# Shaping a nanobody against an HTH domain protein

The target is an HTH domain protein: MSSDDQSDDDSDPLEDLYVDASNIDQQRIRDVLTDLIAIDRETGNPRFYQEFDELDTKRKFTAVLLYRRALAALDDLEDDGALGKGSGYFADLLDVDNSTIRHNVGDLDFVTNDDEQGGYHIPAHSIKRAVDYLQEDSS

The starting nanobody, numbered sequentially along its chain: QVQLQESGGGLVQAGGSLRLSCAASGSVSSKSPMGWYRQAPGKQREFVAISYSWFPEYAGSVKGRFTISRDNAKNTVYLQMNSLEPEDTAVYYCNVRRRGKNYWGQGTQVTVSA

All structures and effects on binding are computed estimates, untested by experiment.

## CDR3 and the target's acidic loop

Round 1 makes the binder replacements F55→V + R98→K + R99→N + N102→L. F55 grazes target R30, R98 forms a salt bridge with target D75, R99 pairs backbones with D75, and N102 hydrogen-bonds to the backbone of target E42. After these replacements, the binder is predicted to bind tighter, and all are carried forward. K98 and N99 preserve the D75 interactions, L102 rests against E42, and V55 has no lasting contact. Leucine may suit the nonpolar stem of E42, but no replacement can be credited alone.

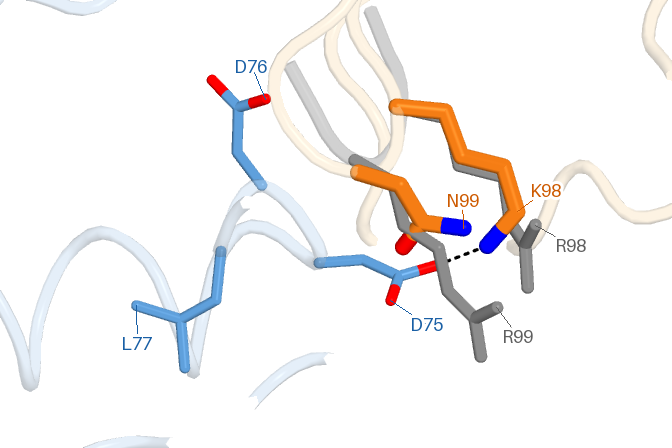
R98→K + R99→N near target D75 and D76, with old side chains gray, new ones orange and target residues blue. Dashes in these pictures mark polar contacts in a single prediction; the text goes by what most predictions agree on, which may be fewer bonds.

Round 2 tries S32→V + R97→P. Binder S32 brushes target L74 and D75, while R97 hydrogen-bonds to the target backbone at E42 and T43 and forms a salt bridge with D76. In this variant, the predicted interaction is greatly weakened. No reliable complex emerges. Proline cannot supply arginine's charge or hydrogen bonds, a plausible cause, though valine may contribute.

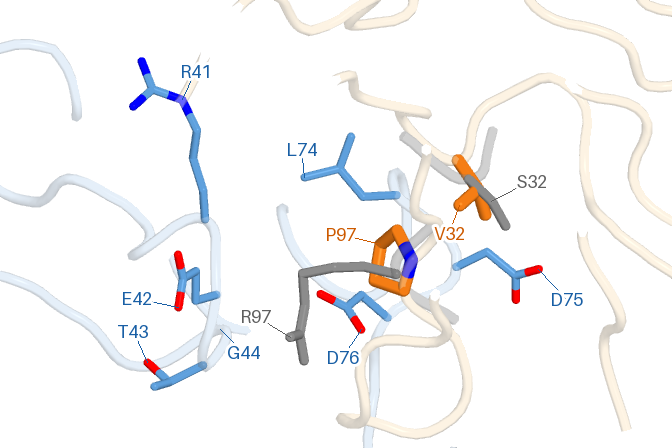
S32→V + R97→P overlaid on the earlier pose, near target E42, T43 and D76.

Round 3 tests G100→Y, where the binder's glycine hydrogen-bonds through its backbone to target D76. In predicted binding, the variant is superior to the best design so far, and replaces it. Y100 retains that bonding, lies against target G44, L71 and E78, and hydrogen-bonds to target N45 and Y67. Binder K31 now meets target D75 and binder K101 forms a salt bridge with target D79, while binder R97 loses its packing against target T43. The ring probably covers surface that glycine leaves bare, with the hydroxyl adding a polar anchor.

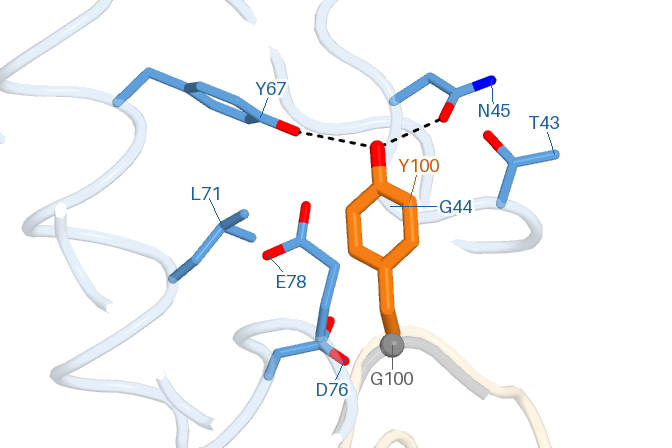
G100→Y among target G44, N45, Y67, L71 and E78.

## Salt bridges and aromatic contacts

Round 4 makes K31→R + E57→L. Binder K31 leans on target D75, and binder E57 forms a salt bridge with target R41. Think of the pair as a large downgrade to predicted binding. The binder's placement becomes uncertain, perhaps because leucine cannot balance the charge of R41, although the two effects are not separated.

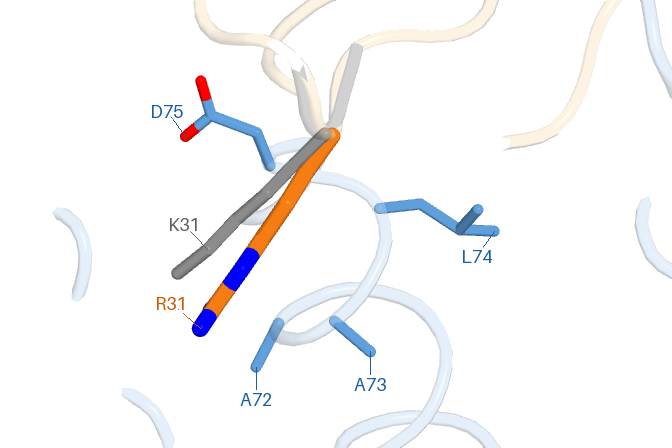
K31→R overlaid on the earlier pose, near target L74 and D75.

Round 5 combines Y52→F + N99→F + Y100→F + K101→R. Binder Y52 skims target R41 and L74, N99 pairs backbones with target D75, Y100 hydrogen-bonds to target N45 and Y67, and K101 pairs with target D79. After these replacements, the binder is expected to bind far more loosely. Its new contacts cannot be trusted. Losing the Y100 hydroxyl is one possible cause among several.

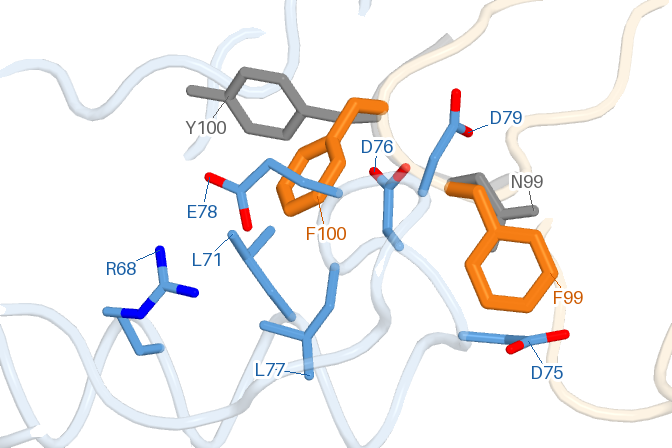
N99→F + Y100→F overlaid on the earlier pose, near target L71, D75 and E78.

Round 6 tests K101→F alone, at the binder's salt bridge to target D79. In this variant, the modeled interaction is much weaker. No dependable arrangement appears, which suggests that a neutral ring is a poor substitute for a positive charge beside this acidic loop.

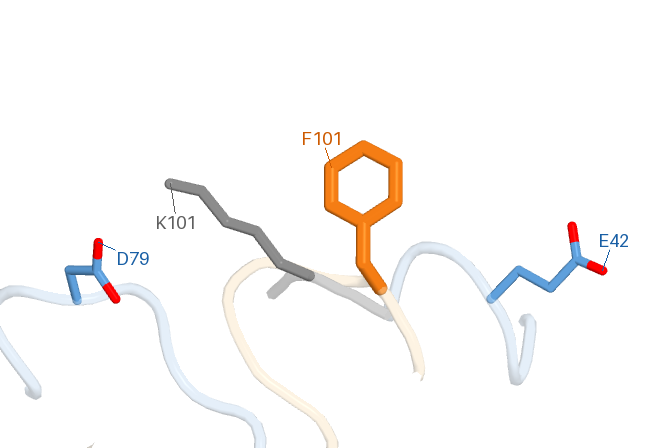
K101→F near target E42 and D79.

Round 7 applies K98→R to the binder lysine paired with target D75. In computed binding, the variant is far inferior to the best design so far. It finds no convincing fit. The contacts do not explain this, since arginine makes the same salt bridge in the starting design.

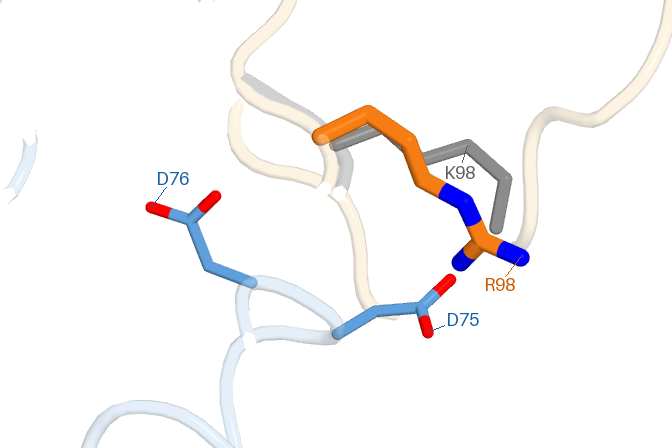
K98→R overlaid on the earlier pose, near target D75 and D76.

## Around target L74 and R41

Round 8 makes P33→L + W54→Y + Y100→Q + K101→A. Binder P33 and W54 press against target L74, Y100 covers target G44, L71 and E78, and K101 pairs with target D79. Think of this set as a major downgrade to expected binding. The complex is poorly defined. Removing both the Y100 ring and the K101 charge may be responsible, though the other replacements could matter too.

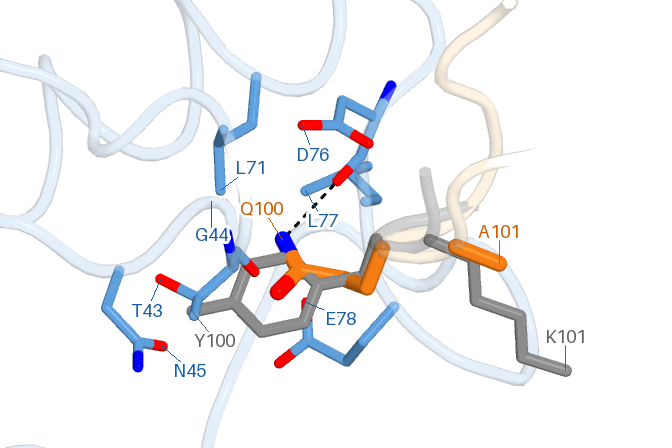
Y100→Q + K101→A near target G44, N45, L71 and E78.

Round 9 tries W54→Q + P56→T. Binder W54 touches the helical target residue L74, while P56 has no stable partner. After these replacements, the binder is predicted to bind tighter, and both are kept. Neither new residue holds a contact with the target, but binder Y52 now settles against L74, and binder S32 loses a hydrogen bond to target D75. The gain may be indirect, with a reshaped CDR2 letting Y52 take over from tryptophan.

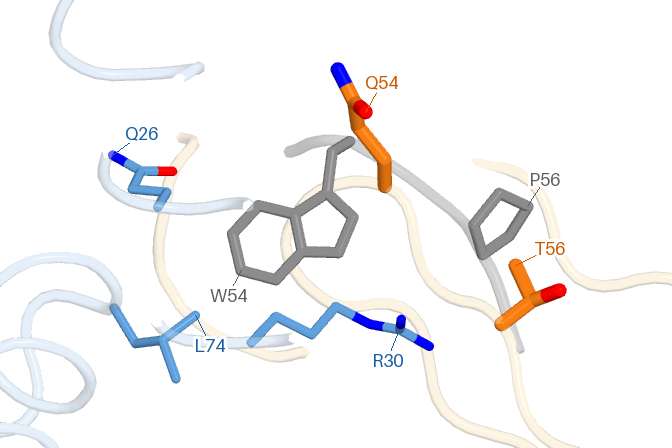
W54→Q + P56→T near target Q26, R30 and L74.

Round 10 introduces I50→P + N99→P. Binder I50 lies against target R41, and N99 pairs backbones with target D75. In this variant, the predicted interaction is sharply weakened. No reliable placement results. Proline restricts the backbone and lacks an amide hydrogen, so either replacement could distort the binding surface.

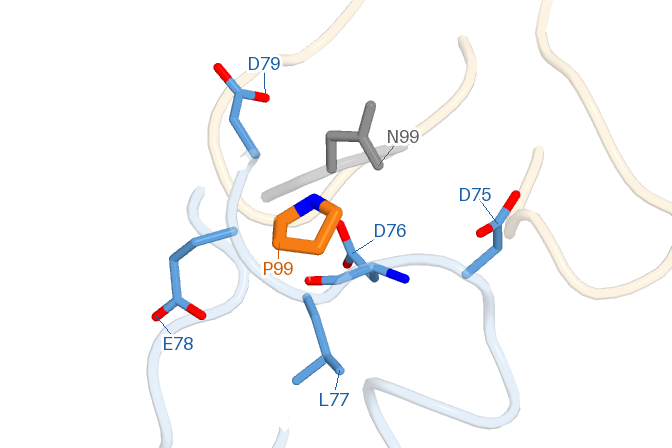
N99→P overlaid on the earlier pose, near target D75 and D76.

Round 11 combines S29→K + S32→D + P33→G + Y52→N. Binder S29 hydrogen-bonds to target D75, S32 grazes target L74 and D75, and P33 and Y52 rest on L74. In modeled binding, the variant falls far below the best design so far. Its position is unresolved. Plausible causes include lost nonpolar cover for L74 and a new negative charge near D75.

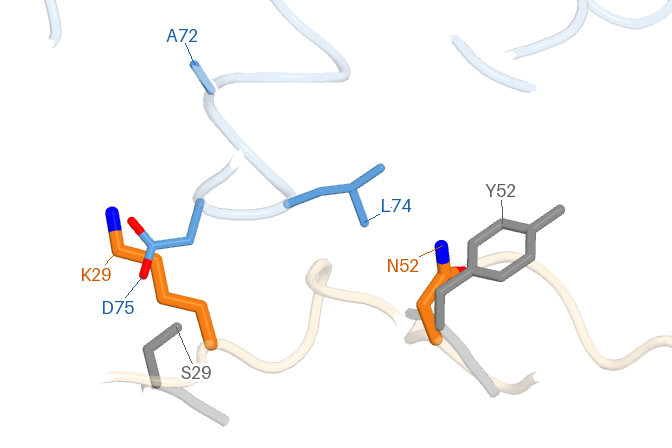
S29→K + Y52→N overlaid on the earlier pose, near target L74 and D75.

Round 12 makes K31→V + V55→S + Y100→A + L102→N. Binder K31 now contacts target L74, V55 skims target R30, Y100 covers target G44, L71 and E78, and L102 meets target E42. Think of these as a steep downgrade to predicted binding. No trustworthy complex forms. Round 3 makes the missing ring a reasonable suspect, but it is not isolated here.

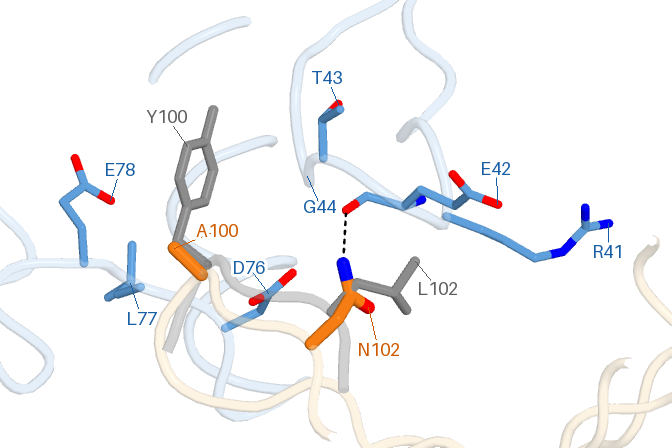
Y100→A + L102→N near target E42, G44 and E78.

## Target D75, D76 and the neighboring helix

Round 13 tests R97→H, where the binder's arginine links target D76 to the target backbone at E42 and T43. In this variant, the computed interaction is greatly weakened. The binder cannot be placed with confidence. Histidine, shorter and mostly neutral, probably cannot span both target loops.

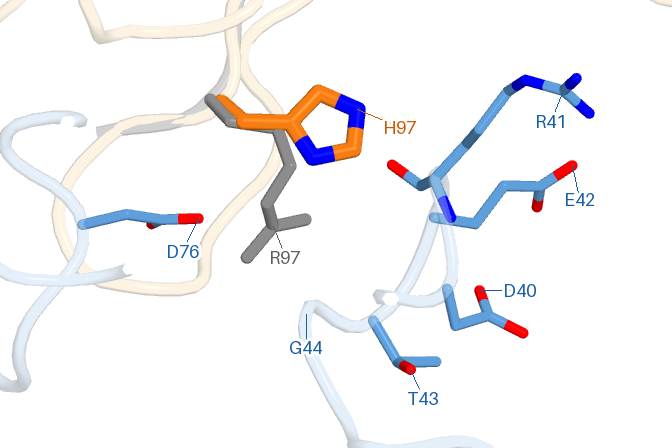
R97→H overlaid on the earlier pose, near target E42, T43 and D76.

Round 14 applies S32→W to a binder serine in light contact with target L74 and D75. In expected binding, the variant is far inferior to the best design so far. No clear fit emerges, possibly because tryptophan is too bulky: light contact need not mean spare room.

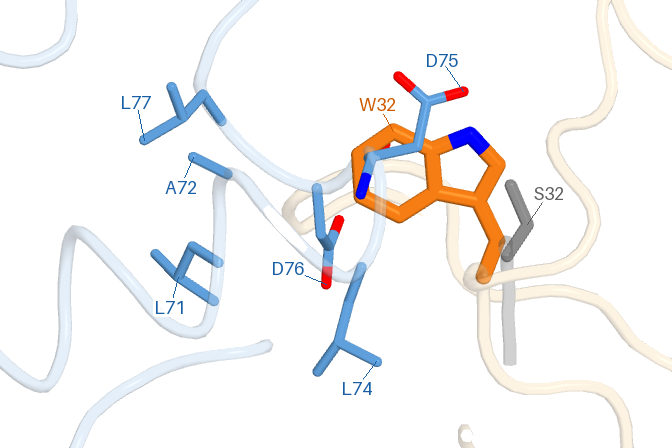
S32→W overlaid on the earlier pose, near target L74 and D75.

Round 15 tries K98→Y, at a binder lysine that now only brushes target D75 and D76. Think of it as a large downgrade to modeled binding. The new contacts are uncertain. Lysine may contribute by attracting the acidic loop from a distance, though round 7 suggests that charge alone is insufficient.

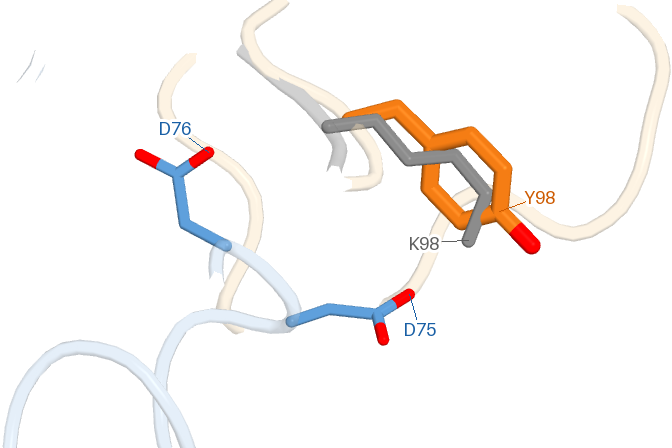
K98→Y overlaid on the earlier pose, near target D75 and D76.

Round 16 makes Y52→G + V55→E. Binder Y52 rests on target L74, and V55 grazes target R30. After these replacements, the binder is predicted to bind much more loosely. No settled complex appears. Uncovering L74 may outweigh any attraction between E55 and R30, or the glutamate may itself be harmful.

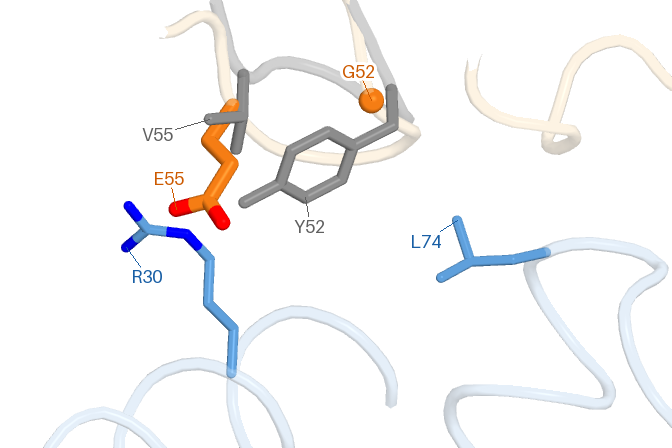
Y52→G + V55→E overlaid on the earlier pose, near target R30 and L74.

Round 17 tests K98→Q, at the same binder lysine beside target D75 and D76. In this variant, the predicted interaction is far weaker. Its geometry is unreliable. Arginine, tyrosine and glutamine all fare badly here, so lysine's shape and charge may both matter, though its faint contacts leave the reason open.

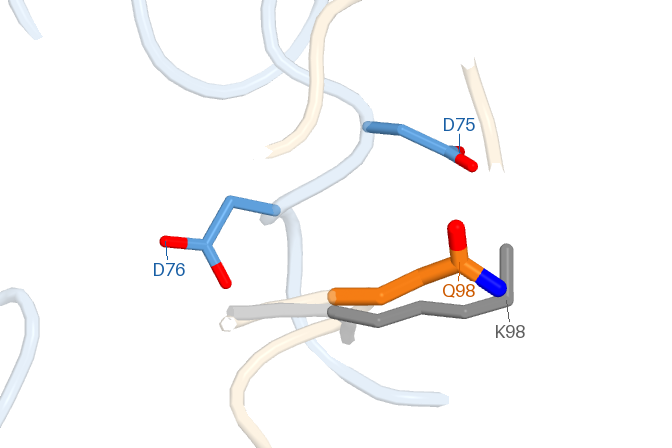
K98→Q overlaid on the earlier pose, near target D75 and D76.

## The whole interface

The best design overall comes from round 9 and is predicted to bind far better than the start. It carries W54→Q + F55→V + P56→T + R98→K + R99→N + G100→Y + N102→L.

Its sequence: QVQLQESGGGLVQAGGSLRLSCAASGSVSSKSPMGWYRQAPGKQREFVAISYSQVTEYAGSVKGRFTISRDNAKNTVYLQMNSLEPEDTAVYYCNVRKNYKLYWGQGTQVTVSA

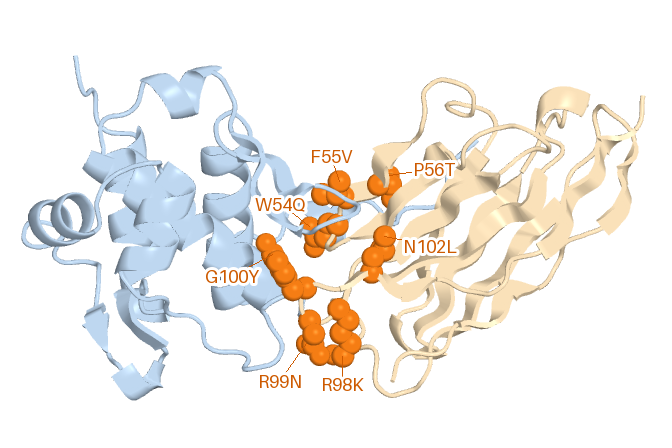
The final complex, with the target pale blue, the binder pale orange and side chains that differ from the start as orange spheres.

The predictions favor a positively charged CDR3 along the target's acidic loop: arginine at binder position 97 to link target D76 with E42 and T43, lysine specifically at 98, and lysine at 101 facing target D79. They favor tyrosine at binder position 100, covering target G44, L71 and E78 and hydrogen-bonding to N45, with the backbone at 99 and 100 free to pair with target D75 and D76.

With less certainty, since the evidence comes from combined replacements, they favor nonpolar contact from binder P33 and Y52 on target L74, an acidic binder residue at 57 opposite target R41, and binder L102 against target E42. They argue against bulk at binder position 32, removing CDR3's positive charges and, more tentatively, proline at 50, 97 or 99.